Mutating a helical minibinder against a Thiomicrorhabdus PilZ domain

The site on this PilZ domain-containing protein from Thiomicrorhabdus posed a problem of mixed chemistry. Aromatic rings lay among charged side chains and exposed backbone, so a binder had to cover nonpolar surface without stranding polar groups. All structures and binding outcomes described here were computed, and none was measured.

Target sequence: MDTAIQLDSRVKTSRKVIVHGRNGQAEGELVDLSLKGVGVIVNRGAREGTELEAEFELPALGTFRVFHLLGKVTHRHNTGDQVYLTIAFNKLNDEDQAALEDFINYKNRLSRLNKKEFS

Starting binder sequence: SEAEELLEDFQYFAQELMKQAKKGKFDKEAFRNFVEVYLKFRKLIKELKKNGEFKEFEKYSKIQERVLKEVMKYLNEEELKIFKKLIKEFQ

Predicted structure:
């Protein structure tokens, strides 16, 4: 089940993210991503169990796509003056899942291509 | 960073174009996205050189050149003419 293995993997990236909570938002960095959730670095943390929405842009399904994905904080820790949060996604609709799968598959192919030189 | 984000986008649309070409399908939107990202990435690489960031300049120039060369293998004559026209406008 090659597709299932790739879909479970967490990929690294470096993009802007906006994290929306009940009482405001924080701009941060999207640093990892899987079908199960995202890792973000922000200046303002949230307790485990807090429901947040991650807003970020990726190239997916042949175009640029903005994601608005609701989830809950399942892990946090301090990193310098910032906080790393893991936000576990709620149920993804089919379109969001397909787009994330496309980007994740691309990142997995990119990792293999970087080991093999573009000629 | 801005450079790494553009590189990620550049490589994504490069792979998209090559995948579509292998299937005999070509999406004009994907081509336009590739060209747009390429031009933004090229501009940023020029800024790195002007600002004296030579290690980053060399790194990204190498990657851009290699990826572009691979993509060019898949462009037909019409697509290649359009691409060269866009490149000419920036030189």
């Amino acid at each position: 089940m090659d597709t299932a293995i790739q879909l479970d993997s967490r990929v690294k990236t470096s993009r802007k993210v906006i994290v929306h909570g009940r009482n405001g938002q924080a701009e941060g960095e999207l640093v990892d991503l899987s079908l199960k959730g995202v890792g973000v670095i922000v200046n303002r943390g949230a307790r485990e169990g807090t429901e947040l929405e991650a807003e970020f842009e990726l190239p997916a399904l042949g175009t640029f796509r903005v994601f608005h994905l609701l989830g809950k904080v399942t892990h946090r820790h301090n990193t310098g003056d910032q906080v790393y949060l893991t936000i576990a996604f709620n149920k993804l609709n089919d379109e969001d899942q397909a787009a994330l799968e496309d980007f994740i598959n691309y990142k997995n192919r990119l990792s293999r291509l970087n080991k093999k030189e573009f000629s | 960073s801005e450079a790494e984000e553009l590189l990620e986008d550049f490589q994504y649309f490069a792979q998209e174009l090559m995948k579509q070409a292998k299937k005999g399908k070509f999406d004009k939107e994907a081509f336009r996205n590739f060209v747009e990202v390429y031009l933004k990435f090229r501009k940023l690489i020029k800024e790195l050189k002007k600002n004296g960031e030579f290690k980053e300049f060399e790194k990204y120039s190498k990657i851009q050149e290699r990826v572009l060369k691979e993509v060019m293998k898949y462009l037909n004559e019409e697509e290649l003419k359009i691409f060269k026209k866009l490149i000419k406008e920036f030189q």

The 91-residue binder met the target mainly through helix 1, with support from helix 2. Each mutant was built on the current lead, the best design up to that point. Mutations always refer to the binder, and target residues are identified as such.

1. Within the binder, the E8H/E16Q/K69A change sharply decreased predicted affinity. The mutant could not be placed reliably on the target. E8, in helix 1, had formed salt bridges with target R15 and K107, which a mostly neutral histidine would struggle to replace. That loss may have outweighed any relief from removing the E16 charge near target D102. K69 had made no lasting contact.

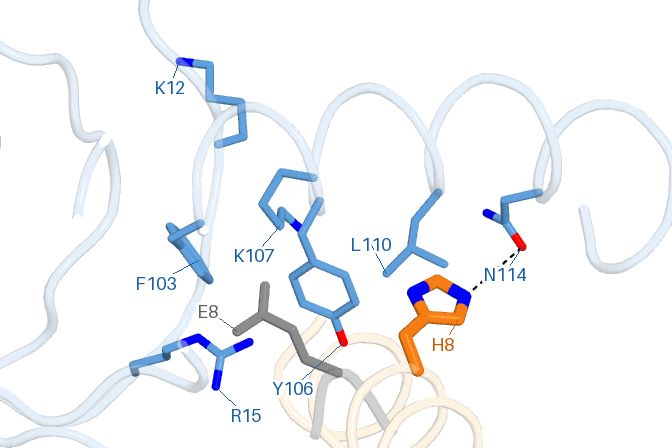
E8H near target R15, F103, Y106 and K107, with the old side chain in gray, the new one in orange and target residues in blue. Throughout, dashed lines are the polar contacts of just the one model drawn; the text goes by what most predictions agree on, which may be fewer bonds.

2. According to the prediction, D9Q/Q11L/V67H made the binder much worse at holding the target. Q9 still lay against target F64 but lost the aspartate's salt bridge to target R15. L11 only grazed target L110 and Y106, and H67, in helix 3, gave up the valine's contact with target F118. The missing charge pair was a plausible cause, though it was not tested alone.

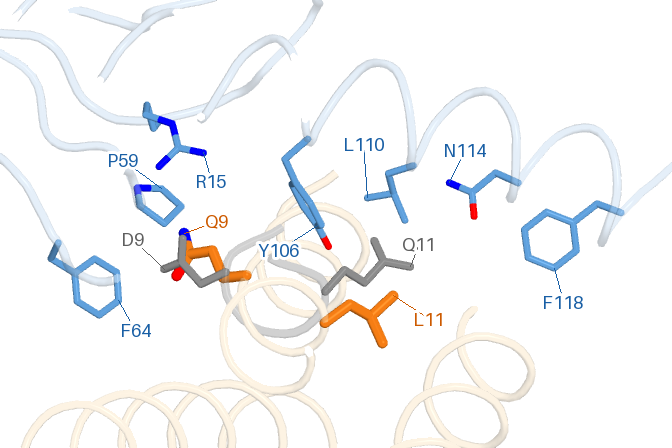
D9Q and Q11L with target R15, F64, Y106 and L110.

3. The binder bearing E29D/V67A was predicted to engage the target less tightly than the current lead. E29, in helix 2, had hydrogen-bonded to target T63, and the shorter aspartate apparently could not reach it. Binder N33 took over as a partner for that threonine, while A67 lost touch with target F118. Shortening either side chain could have contributed.

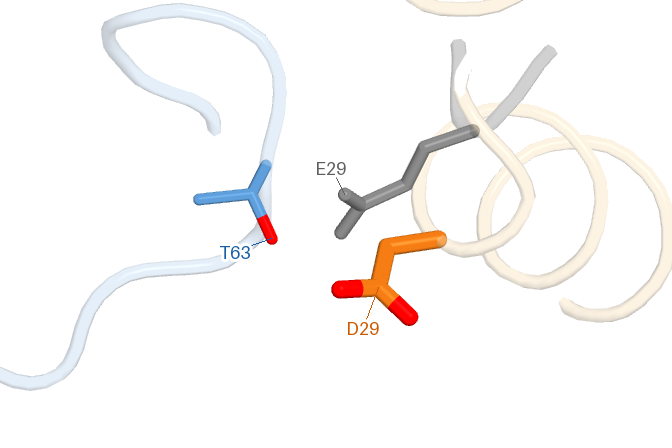
E29D beside target T63.

4. For the E5L/F13R mutant, the computed result was far weaker binding, with no dependable bound arrangement. E5 had formed a salt bridge with target R15, and F13 had rested against target P59, T63 and F64. Leucine removed a charge pair, while arginine put a charge where an aromatic ring had covered a largely nonpolar patch. Either could have been costly.

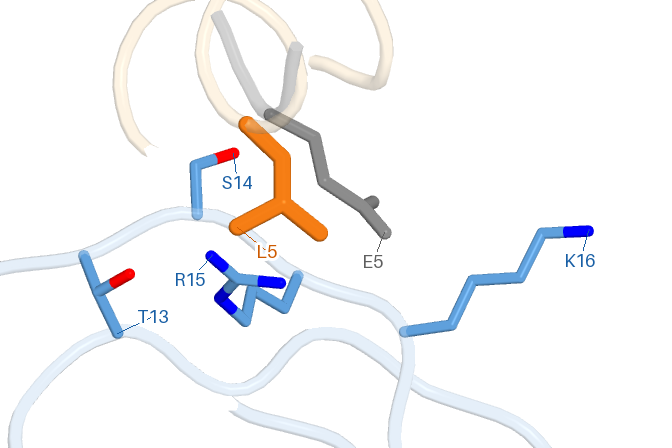
E5L laid onto the current lead's pose, with target T13, S14, R15 and K16.

5. A3G/E5R was likely beneficial for binding, according to the model, and this mutant became the current lead. Position 3 made no lasting contact before or after. R5 gave up the salt bridge to target R15 and instead lay along target S14 and R15. The contacts did not readily explain the gain, but they suggested that this salt bridge was dispensable, shifting suspicion for the previous result toward F13R.

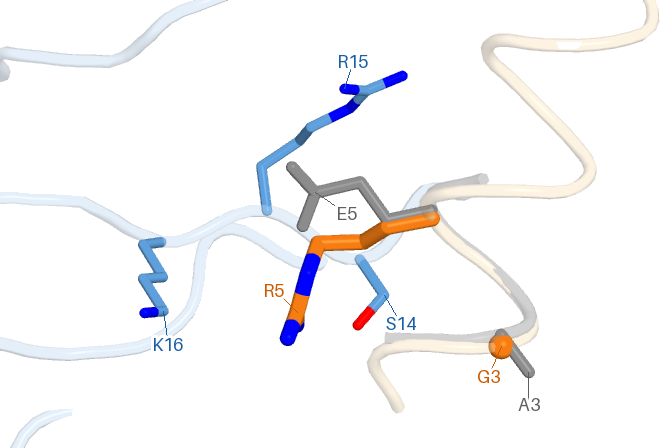
E5R and A3G with target S14, R15 and K16.

6. The Y12Q/E16L/V37A change greatly lowered predicted affinity and left the binder's placement uncertain. Y12, in helix 1, had nestled against target P59, A60 and Y106 while hydrogen-bonding to target D102 and the backbone of target L61 and G62. Glutamine can form hydrogen bonds but lacks the ring and its reach. The other mutations altered residues that had touched target G62 and F64, so the cause remained open.

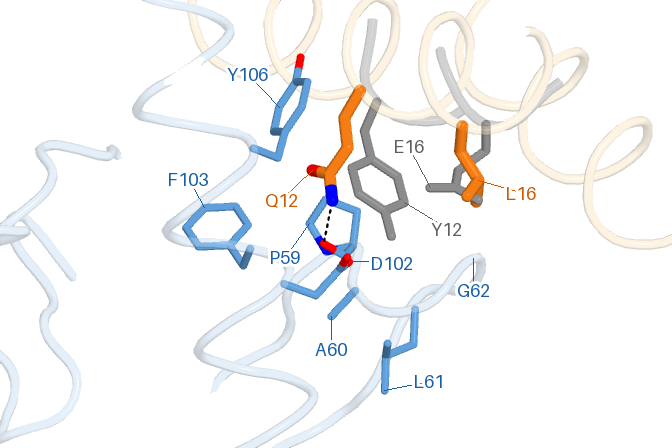
Y12Q and E16L with target P59, A60, L61, G62, D102 and Y106.

7. In the prediction, D9H/Y12M/Q15L left the binder far worse at holding the target. No trustworthy complex emerged. Methionine offered nonpolar bulk at position 12 but no hydroxyl for the tyrosine's hydrogen bonds. Histidine also removed the acid that had paired with target R15, and leucine replaced a glutamine lying against target Y106. Several neighboring interactions were probably disturbed together.

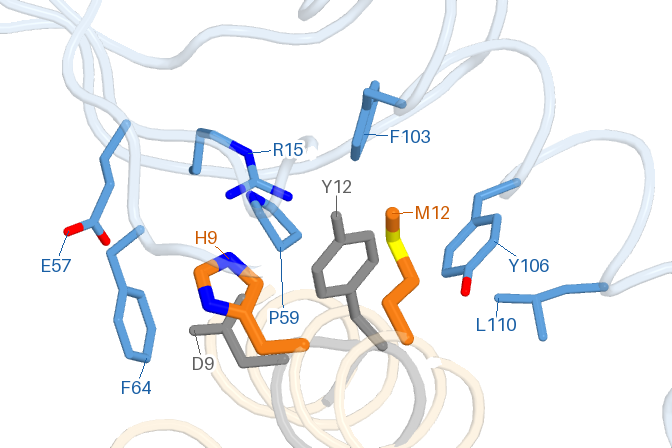
Y12M and D9H with target R15, E57, P59, F64 and Y106.

8. The binder bearing E8W/Q11V/Y12K was expected to engage the target much less tightly than the current lead. Again, the model settled on no reliable pose. Tryptophan removed the acid serving target R15 and K107, and lysine replaced the tyrosine ring with a flexible, charged chain. Q11 had only brushed the target, making positions 8 and 12 the likelier sources of the loss.

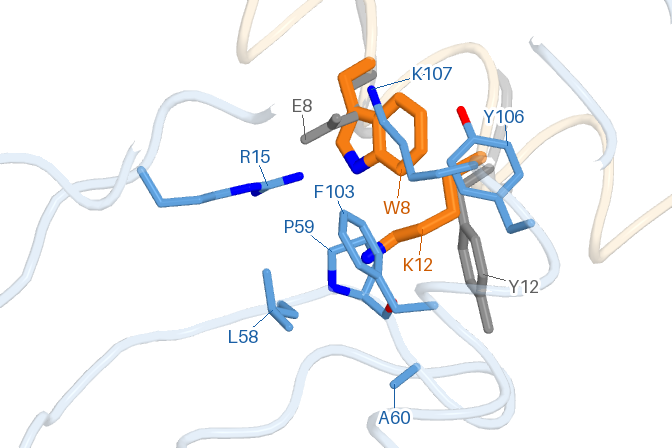
Y12K and E8W laid onto the current lead's pose, with target R15, P59, A60, F103, Y106 and K107.

9. With F13Y/E16D/V37L, modelled binding was far weaker. Conservative as the mutations looked, the binding mode became uncertain. F13 had touched target P59, G62, T63 and F64, where an added hydroxyl might lack room or a partner. The larger L37 could have crowded target F64, and D16 retained a charge that could repel target D102.

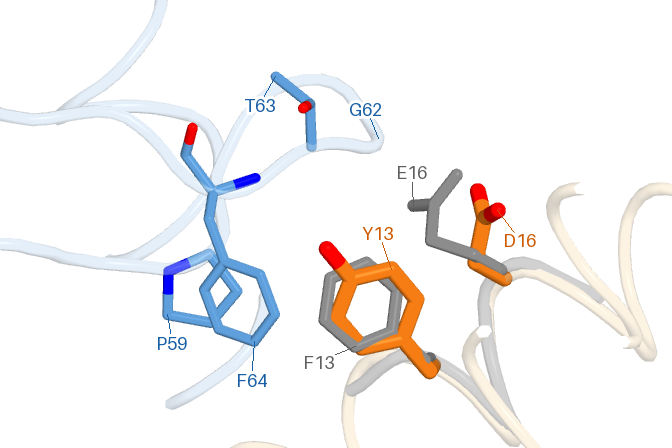
F13Y and E16D with target P59, G62, T63 and F64.

10. R5Q/V37A/R42K was predicted to benefit binding, and all three mutations were carried into the new lead. Q5 stayed against target R15 and added a hydrogen bond to the backbone of target K16, plausibly a better fit than a positive charge beside these basic residues. A37 made only faint contact with target F64, which binder E36 now touched. Position 42 remained off the interface, and binder D9 came near the like-charged target E57. No mutation could be credited alone, but V37A was evidently tolerated here.

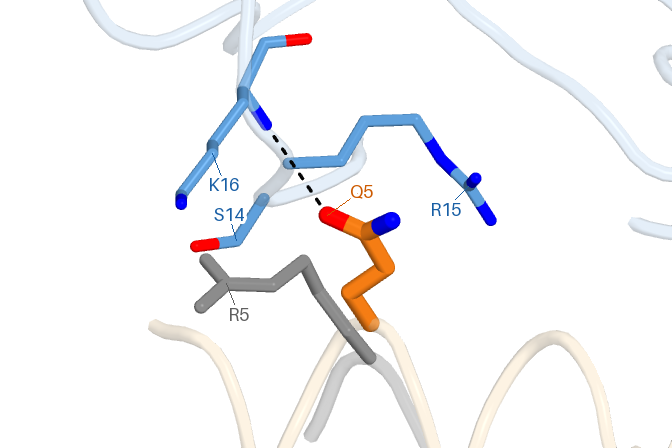
R5Q with target S14, R15 and K16.

11. At the binder's N-terminus, the S1A/E4N change decreased predicted affinity. The backbone of S1 had hydrogen-bonded to target S14, whereas A1 simply rested against that residue. N4 made fuller contact with the same serine than E4 had. Because alanine has the same backbone groups, the lost bond probably reflected a small shift of the terminus.

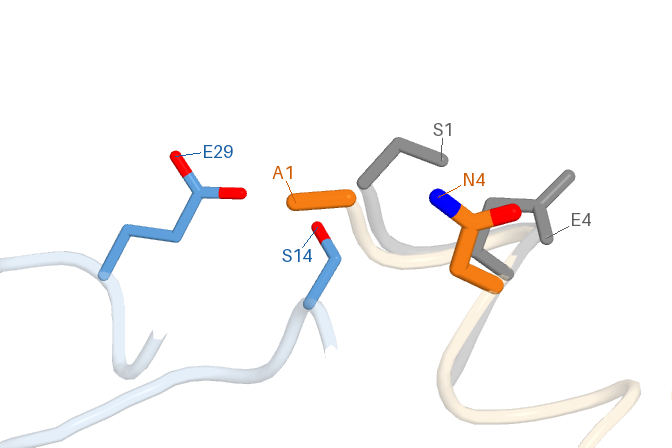
S1A and E4N with target S14 and E29.

12. According to the model, Q5E/Q15Y/E70A made the binder worse at holding the target. E5 kept the bond to the target K16 backbone and regained a salt bridge with target R15, but also approached the acidic target E57. Y15 lay against target Y106 as the glutamine had, and A70 skimmed target E117. Binder E8 lost its backbone hydrogen bond to target Y106, hinting that the larger ring had disturbed the helix's seating.

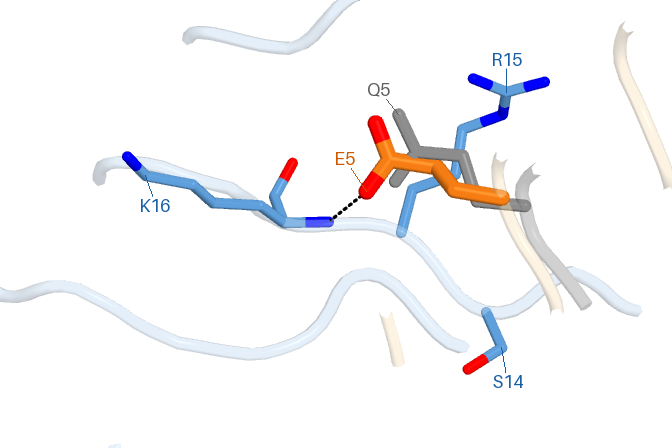
Q5E with target S14, R15 and K16.

13. The binder bearing Q5E/A30V/E58F was computed to engage the target far less tightly than the current lead. This time E5 hydrogen-bonded to target T13 and paired with target R15 and K107. Binder E8 lost its bonds to target T13 and R15, and binder S1 lost its bond to target S14. Binder K40 gained a salt bridge to target E57. V30 lightly touched target G62, and F58 stayed off the interface.

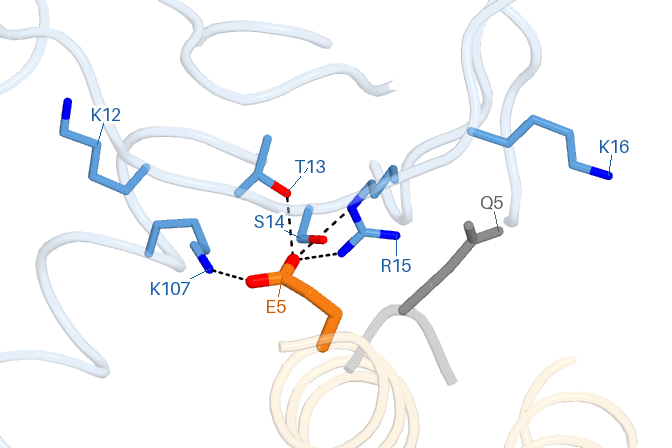
Q5E with target T13, S14, R15 and K107.

14. For Q5E/K40R/L86F, predicted binding was about the same, and the lead was retained. E5 again took over target T13 and R15 from binder E8. R40, in helix 2, formed a salt bridge with target E57 and touched target F64, while F86 in helix 4 made no lasting contact. Since the previous mutant rearranged similarly, that shift alone could not explain its large loss. R40 may have compensated here, or A30V or E58F may have been harmful there.

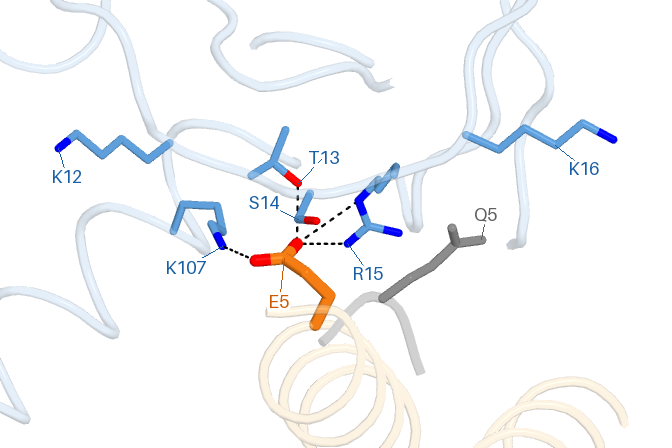
Q5E among target K12, T13, S14, R15, K16 and K107.

15. Relative to the current lead, D9S/Q11F was likely detrimental to modelled binding. S9 replaced the salt bridge to target R15 with a hydrogen bond and no longer touched target P59 or F64. F11 made fuller contact with target Y106 and L110 than the glutamine had. Neither that added contact nor the removal of a charge near target E57 appeared to repay the loss of the aspartate.

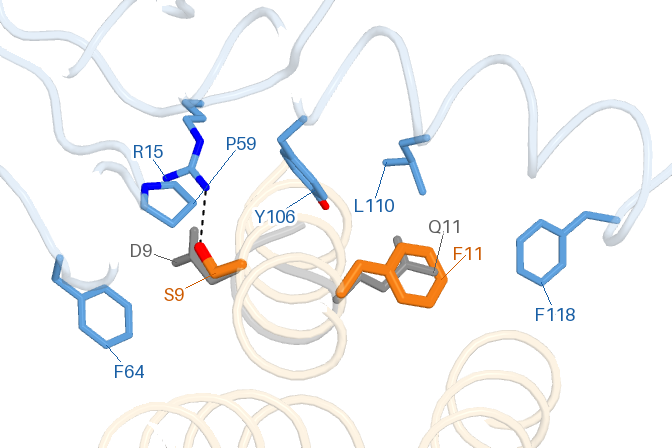
D9S and Q11F with target R15, P59, F64, Y106 and L110.

16. The E8V/Q11M/N33T change reduced the binder's predicted affinity. V8 kept the backbone hydrogen bond to target Y106 and touched target K107 and L110, but lost the salt bridges and the bond to target T13. M11 leaned on target L110. T33 touched target F64 in place of the asparagine's hydrogen bond to the target G62 backbone. Trading polar bonds for nonpolar contact seemed a poor exchange.

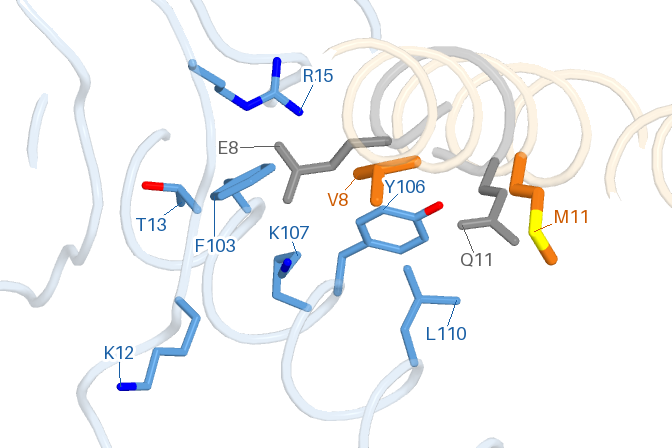
E8V and Q11M with target T13, R15, Y106, K107 and L110.

The best design overall was mutant 10, which differed from the start by A3G/E5Q/V37A/R42K. It was predicted to bind far better than the starting binder, with a confidently modelled interface.

Final binder sequence: SEGEQLLEDFQYFAQELMKQAKKGKFDKEAFRNFVEAYLKFKKLIKELKKNGEFKEFEKYSKIQERVLKEVMKYLNEEELKIFKKLIKEFQ

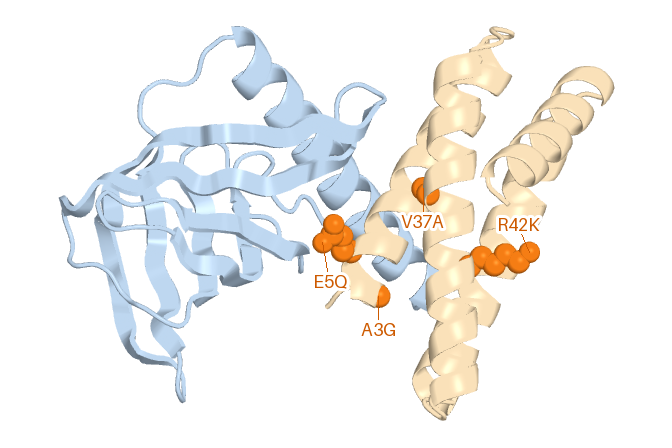
The final complex, with the target in pale blue, the binder in pale orange and side chains that differ from the start as orange spheres.

For this target, the predictions favored an aromatic center on helix 1 flanked by acids. Binder position 12 suited tyrosine, whose ring lay against target P59, A60 and Y106 while its hydroxyl could serve nearby polar groups. Position 13 suited phenylalanine against target P59, T63 and F64. Glutamate at position 8 paired with target R15 and K107, and aspartate at position 9 with target R15. Every mutant that altered one of these positions fared worse in the model, although each also carried other mutations.

Around that center, the predictions favored a neutral glutamine at position 5 reaching the target K16 backbone, retention of binder S1 and N33 with their hydrogen bonds, and room for a small residue at position 37. They argued against removing the acids at 8 and 9, replacing either aromatic residue, or relying on nonpolar contact at position 11 to offset lost polar bonds.